# Reviewing minibinder swaps against Cellvibrio signal peptidase I

The target is signal peptidase I from Cellvibrio.

Target sequence: MAPTINVGDTVIVNKHIYRDTIKGKPDSNQPRRGDIIAFNPPHQPNTVYLKRVIGIPGDVIHFTDKQLTINNKPVETKKLNDALFSETLNDTTYQVQYLNEENLYRDIKVTTPVDHYFVMGDNRDNSLDSREWGFVPKEKLIGKTTIVF

Starting binder: DLYDLDLGPLEVGGVVFDYDIYPADENQGVIVIALEPSEDDADISEEEYEEVFAEVIPIVIEIVERERQ

Predicted complex (target, then binder):
């Protein structure tokens, strides 16, 4: 999650906010696009990952050449320097990192299943996320990251 | 080691908080402190919860920053 969350940082996670979504209640708070979630990943269920929600259930995610598109709408993206871009997703603006020039073959087009989430690290070319291991089931949610310090 | 950190009793606005502390395995050296209301206090409204959660955050930060020294 660099540069948003770096080595030595502490994060506070709200476990309660998604509680009703995990239980399947109909009017629950759900992860929103742009939220940073804590979860147990499907490929390493005994570990805790932090990733940004890019796709919610039903979202069509397209990612090519550093451009994210959700449901045929490009995510607002600005180049800040050679390694950093800003993205604005929902009302959240954050920075993403591309350290390697050789990531042009990362054309992704997927549809997010019901009760699942598509997540990506802000460290885009150094992140093991939904592009590699698939989707986060709602039952694996721990909570929403709120504060980094 | 922050994983053994005792945050003590965390009570704000009549709400007692439970917590878990995890390493974030892909983000080397990152610590996750996950907070929730205790089972006895979990039936509060979302508005009340947002208020008490905002108030408990600086308490947790102060304890962690003290231990980092």
């Amino acid at each position: 999650m660099a540069p948003t969350i770096n080595v030595g940082d502490t994060v506070i996670v709200n476990k309660h906010i998604y509680r009703d979504t995990i239980k399947g209640k109909p009017d629950s708070n759900q992860p929103r696009r742009g939220d940073i979630i804590a979860f147990n990943p499907p490929h390493q269920p005994n570990t805790v990952y932090l990733k940004r929600v890019i796709g919610i259930p039903g979202d069509v995610i397209h990612f090519t050449d550093k451009q994210l598109t959700i449901n045929n709408k490009p995510v607002e993206t600005k180049k800040l320097n050679d390694a950093l871009f800003s993205e604005t997703l929902n009302d959240t603006t954050y920075q993403v990192q591309y350290l390697n020039e050789e990531n042009l073959y990362r054309d992704i087009k997927v549809t997010t299943p019901v009760d699942h989430y598509f997540v990506m690290g802000d460290n885009r070319d150094n992140s093991l996320d939904s592009r590699e291991w698939g989707f986060v089931p709602k039952e694996k949610l721990i909570g929403k990251t709120t504060i980094v310090f | 080691d922050l994983y053994d950190l005792d945050l003590g009793p965390l009570e704000v606005g009549g709400v007692v908080f439970d917590y878990d502390i995890y390493p974030a395995d892909e983000n080397q050296g990152v610590i996750v402190i996950a907070l929730e209301p205790s089972e006895d206090d979990a039936d509060i409204s979302e508005e009340e919860y947002e208020e008490v959660f905002a108030e408990v955050i600086p308490i947790v930060i102060e304890i962690v920053e003290r231990e980092r020294q």

All structures and binding changes here are computed predictions, not measurements.

## N27V/Y49E/I61W

In the binder, loop residue Asn27 hydrogen-bonds to target Met1, while helical Tyr49 and Ile61 cover target Asn14, His16 and Phe149. The mutant scores below the start, which remains the current lead. Glu49 keeps His16 but loses Asn14, and the helix releases target Ile12, so poorer helix packing may be responsible.

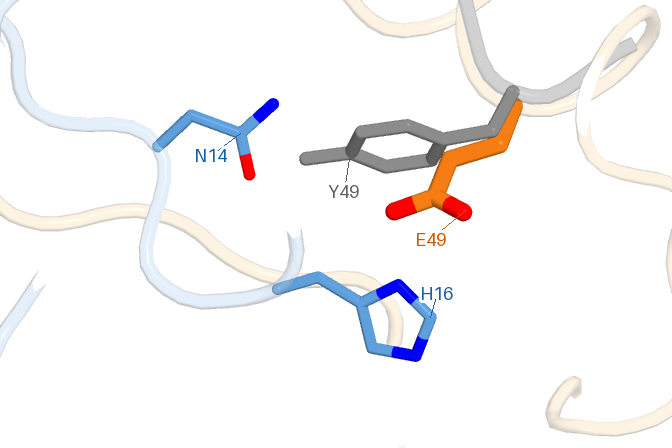
Y49E beside target Asn14 and His16, with the old side chain gray, the new one orange and target residues blue. The close-ups each come from a single predicted structure, whose polar contacts are dashed; the discussion ignores those that don't recur across predictions.

## D25T/V32Q/A42Y/F53Q

Binder strand residue Val32 sits against target Val11, Val13 and Leu50. Loop residues Asp25 and Ala42 bond to target Val48 and Arg19, and helical Phe53 meets target Asn14 and Thr146. Predicted affinity is lower. Thr25 disengages, Gln53 only grazes its partners and Gln32 loses Leu50. An amide probably suits that hydrophobic patch poorly.

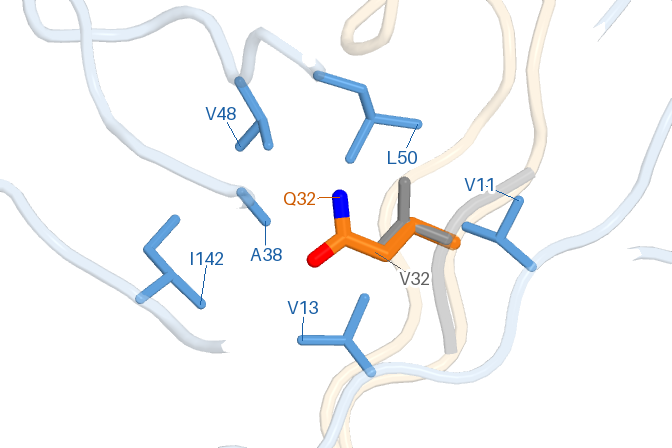
V32Q among target Val11, Val13, Val48 and Leu50.

## V30Y/V32W/I57F

The binder's strand valines touch target Ile5, Val11, Val13 and Leu50, and helical Ile57 touches target Ile12 and Ile147. These swaps are predicted to impair binding severely. The aromatics reach additional residues, but binder Ala24 loses Leu50 and Ala34 loses Val13, suggesting that bulk unseats the neighboring strand positions.

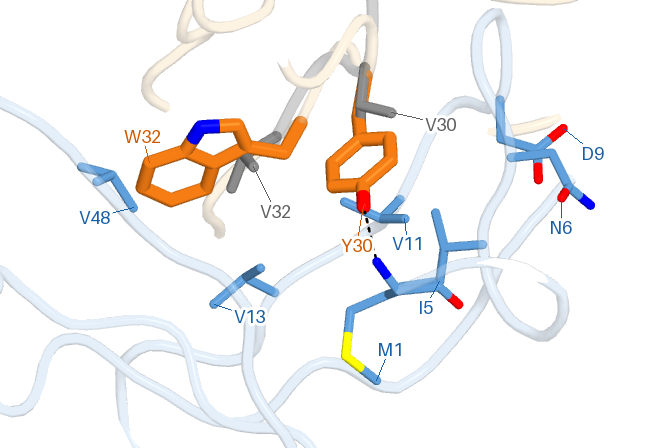
V30Y/V32W near target Met1, Ile5, Val11 and Val13.

## P37V/E46Q/V60F

Binder strand residue Pro37 rests against target His16; on the helix, Glu46 bonds to target Asn29 and Val60 meets target Ile12. The combination is computed to be unfavorable. Val37 retains His16, but Gln46 and Phe60 make only glancing contacts, which may loosen the helix.

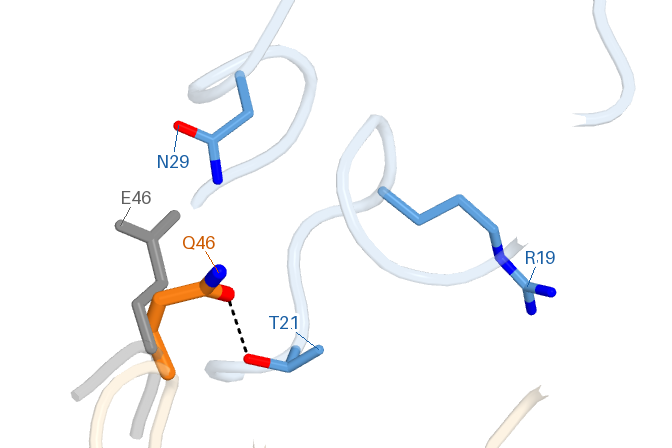
E46Q near target Arg19, Thr21 and Asn29.

## L35Q/E36Y/A42E/E46D

On the binder strand, Leu35 touches target Ile12 and Glu36 pairs with target Lys15. Ala42 and Glu46 bond to target Arg19 and Asn29. This mutant is predicted to bind more weakly. Asp46 gains a salt bridge to Arg19, apparently too little to offset losing the leucine's packing and the glutamate's Lys15 bridge.

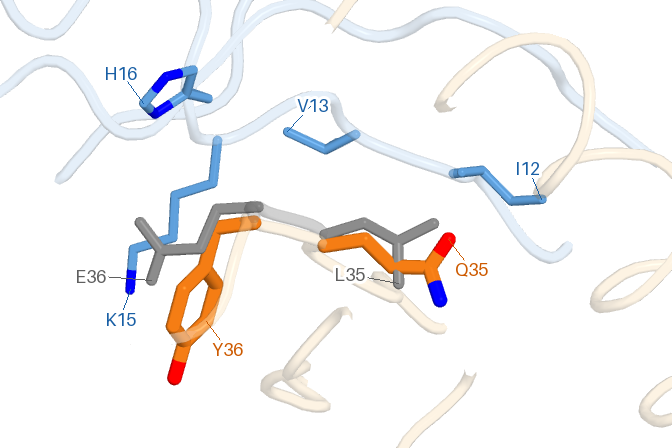
L35Q/E36Y beside target Ile12, Val13, Lys15 and His16.

## N27S/L35I/I61E

Binder Asn27 bonds to the target's Met1 backbone, while Leu35 and Ile61 lie against target Ile12 and Phe149. The mutant scores below the current lead. Ile35 preserves the leucine's contacts, Ser27 detaches and Glu61 stays by Phe149. Placing a carboxylate against that nonpolar ring is one plausible cost.

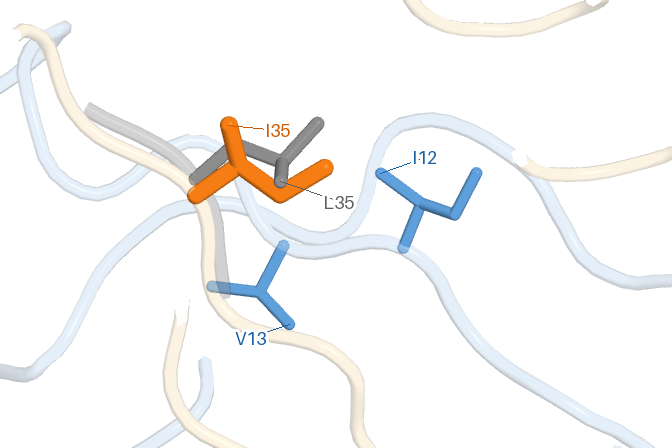
L35I beside target Ile12 and Val13.

## E26D/N27D/Y49L

Binder loop residue Glu26 forms a salt bridge with target Lys51 and touches the target's Tyr49 and Leu128. Asn27 bonds to target Met1, and the binder's own Tyr49 covers target Asn14 and His16. Predicted affinity is higher, and this becomes the current lead.

Asp26 keeps the same partners with a shorter side chain, Asp27 adds packing against Met1, and Leu49 retains only His16. A more snugly seated loop may explain the gain, though no swap is isolated.

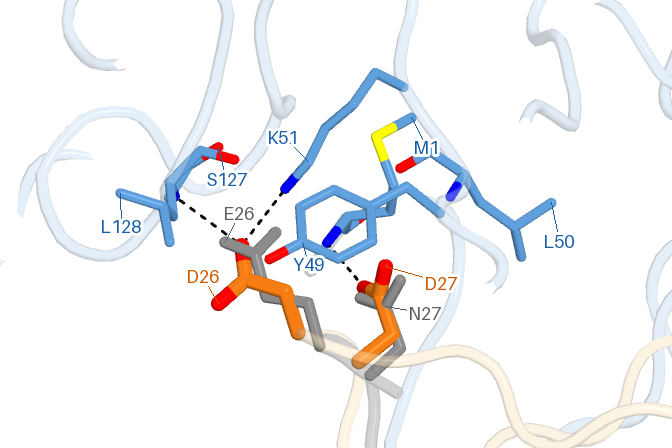
E26D/N27D near target Met1, Tyr49, Lys51 and Leu128.

## P23E/I61Q/E65P

Binder strand residue Pro23 brushes target Val48, while helical Ile61 and Glu65 flank target Phe149. The swaps are predicted to impair binding. Gln61 still meets Phe149, but Pro65 does not, and other helix contacts with Phe149 and target Ile12 vanish. Proline, lacking a backbone NH, may disrupt the helix.

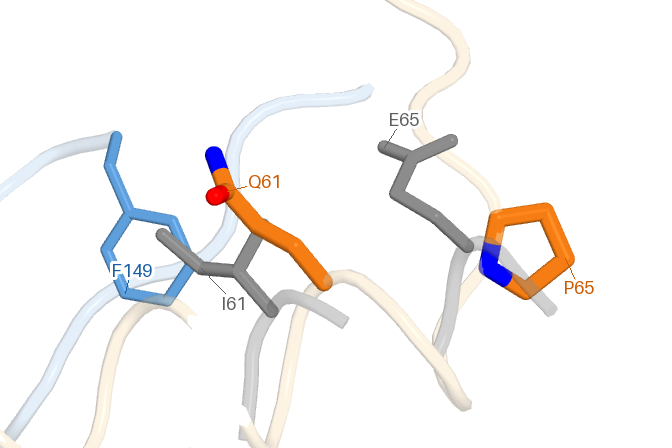
I61Q/E65P by target Phe149, with the old binder overlaid on the new pose.

## I33E/E36D/I61V

Binder Ile33 pairs its strand backbone with target Val11 and Val13 and touches target Thr10. Glu36 bridges to target Lys15 and Arg19, and Ile61 meets target Phe149. Predicted affinity is far lower. The binder cannot be placed reliably, so contacts offer no explanation, although burying a charge at position 33 could be costly.

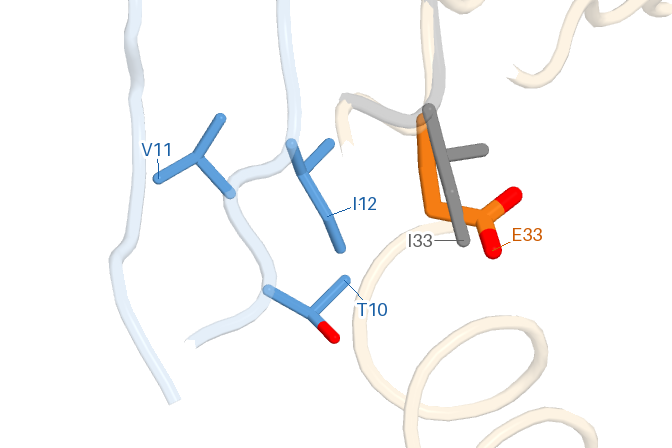
I33E with target Thr10, Val11 and Ile12.

## D20K/D27Y/R68I

Binder strand residue Asp20 pairs with target Lys15, Asp27 holds target Met1, and helical Arg68 bonds to target Gly8 and Thr10. The result is computed to be unfavorable. Tyr27 adds hydrogen bonds to target Lys51 and Asn123, but Ile68 disengages and Lys20 faces Lys15. Repulsion and lost bonds probably outweigh the additions.

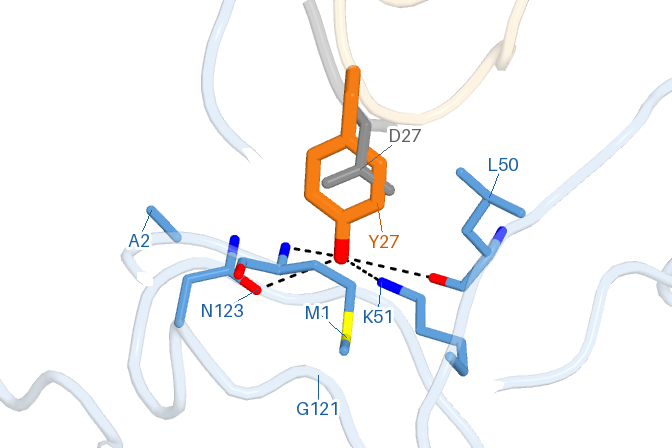
D27Y near target Met1, Leu50, Lys51 and Asn123.

## L35W/L49A/I57M

Binder Leu35 and Ile57 share target Ile12, and Leu49 touches target His16. The mutant is predicted to bind more weakly. Ala49 and Met57 keep their partners, while Trp35 trades Ile12 for target Asn14, which binder Phe53 loses. The large indole may crowd the helix.

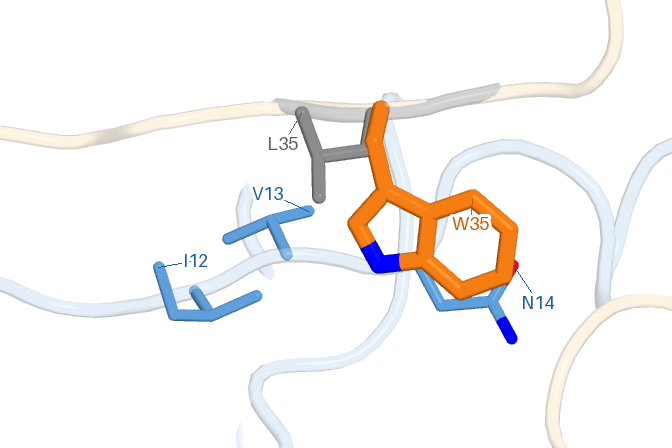
L35W beside target Ile12, Val13 and Asn14.

## I31P/L49F/I57V

Binder Ile31 pairs its strand backbone with target Asp9 and Val11. Leu49 meets target His16, and Ile57 meets target Ile12 and Ile147. The mutant scores above the current lead and replaces it.

Phe49 spans target Asn14 and His16, binder Phe53 regains target Thr146, and Val57 keeps Ile12. Pro31 cannot donate a backbone hydrogen bond and loses the Asp9 pairing. Better helix seating may compensate, but individual contributions are unresolved.

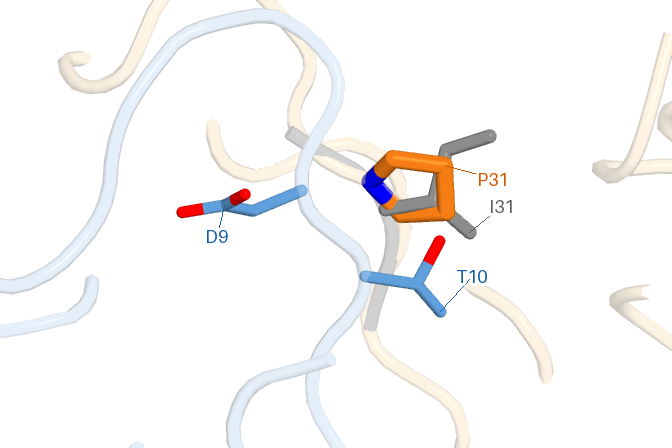
I31P beside target Asp9 and Thr10.

## D25A/E46D/E50D/V64Y

Binder Asp25 lies along target Thr47, Val48 and Tyr49. On the helix, Glu46 bonds to target Asn29, Val64 meets target Phe149 and Glu50 has no lasting partner. These swaps are predicted to improve binding and are carried forward.

Ala25 preserves the loop contacts, Asp46 bridges to target Arg19, Asp50 stays free, and Tyr64 spans target Thr10 and Phe149. The charge pair and broader aromatic surface plausibly help, this time with binder Leu35 and Glu36 intact.

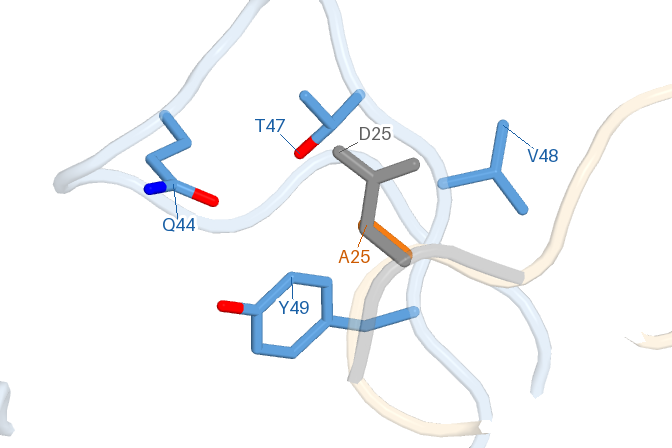
D25A near target Thr47, Val48 and Tyr49.

## A25I/D27Y/E36Q/F49W

Binder Ala25 touches target Thr47 and Tyr49, Asp27 holds target Met1, Glu36 pairs with target Lys15, and Phe49 covers target Asn14 and His16. Predicted affinity is lower. Ile25 keeps its partners and Tyr27 reaches target Ile5, which binder Val30 loses. Gln36 forfeits the salt bridge and Trp49 loses Asn14; any of these losses could contribute.

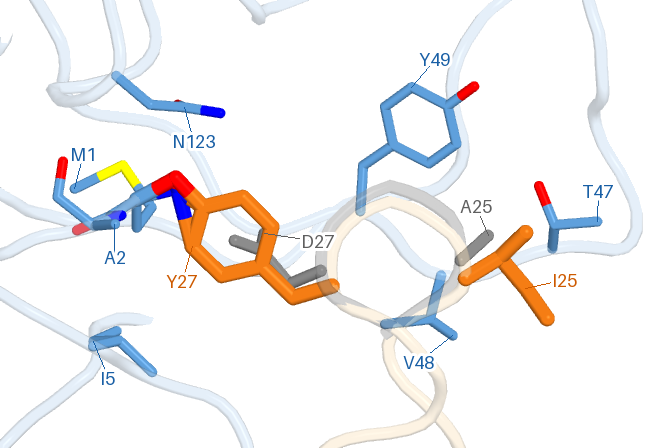
D27Y/A25I near target Met1, Ile5, Thr47 and Tyr49.

## V30T/V57R/R68E

Binder Val30 and Val57 contact target Ile5 and Ile12, and Arg68 bonds to target Thr10. The mutant scores far below the current lead. Thr30 merely skims the surface, while Arg57 and Glu68 find no stable partners. Polar groups probably substitute badly for valines facing these isoleucines.

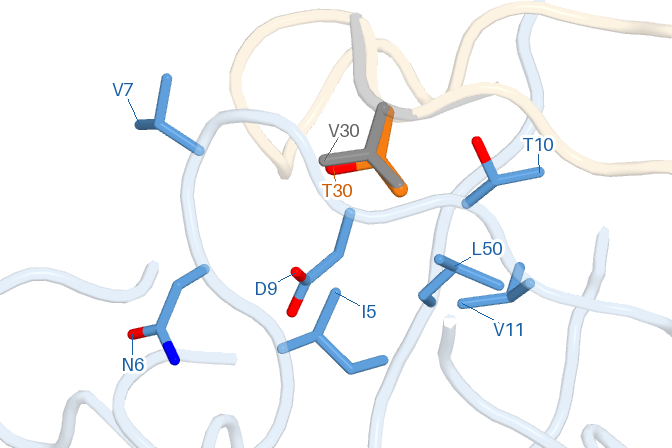
V30T among target Ile5, Asp9, Val11 and Leu50.

## A34S/L35Y/A42V/F53M

Binder strand residues Ala34 and Leu35 cover target Ile12, Val13 and Lys15. Ala42 grazes target His16, and Phe53 meets target Asn14 and Thr146. The set is computed to be strongly unfavorable. Ser34 keeps its contacts, but Tyr35 loses Ile12, Val42 is unengaged and Met53 hardly reaches Asn14, suggesting poorer packing by both strand and helix.

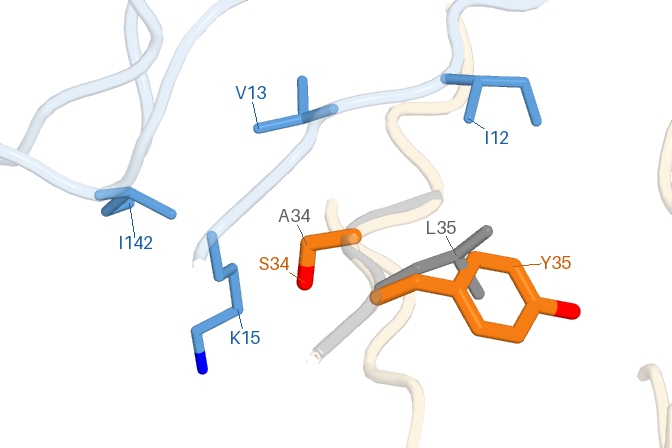
L35Y/A34S near target Ile12, Val13, Lys15 and Ile142.

## D27S/Q28M/F53Y

Binder loop residues Asp27 and Gln28 touch target Met1 and Val7, while Phe53 covers target Asn14 and Thr146. Predicted affinity is essentially unchanged, so the current lead stays. Met28 keeps Val7, and Tyr53 adds hydrogen bonds to Asn14 and Thr146, perhaps balancing Ser27's lost bond to Met1.

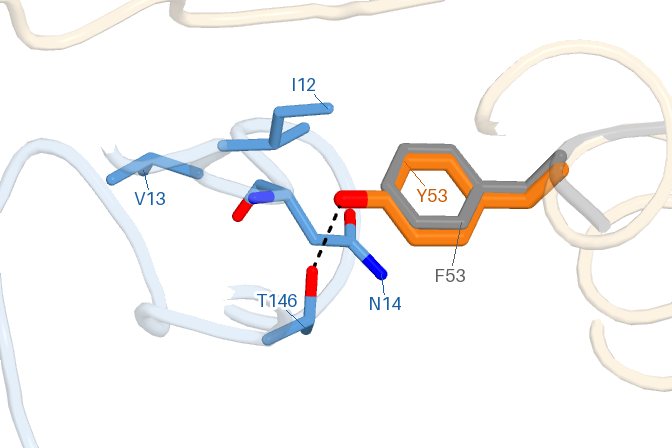
F53Y near target Ile12, Asn14 and Thr146.

## The resulting design and what the predictions favor

The best design carries D25A/E26D/N27D/I31P/E46D/Y49F/E50D/I57V/V64Y. It is predicted to bind far more tightly than the start, with a confidently modelled interface.

Final binder: DLYDLDLGPLEVGGVVFDYDIYPAADDQGVPVIALEPSEDDADISDEEFDEVFAEVVPIVIEIYERERQ

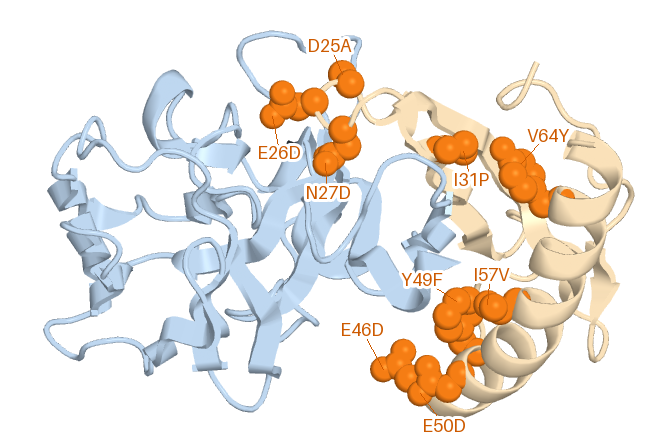
The final complex, with the target pale blue, the binder pale orange and side chains that differ from the start as orange spheres.

The predictions favor a binder strand paired with the backbone of target Val11, Val13 and Lys15, carrying modest hydrophobic side chains: Val30, Val32, Ile33 and Leu35. On the binder helix, they favor aromatics at 49 and 53 near target Asn14, aliphatics at 57 and 61 near target Ile12, and Tyr64 across target Thr10 and Phe149. Around this core, binder Asp20 and Glu36 pair with target Lys15, Asp26 with target Lys51, and Asp46 with target Arg19, while Arg68 bonds to Thr10.

They disfavor bulky aromatic or polar replacements at binder positions 30, 32, 35 and 57, charge at 33, proline at 65, and removal of Arg68 or the acids facing target Lys15. Because every mutant combines several swaps, these preferences for individual positions remain inferences.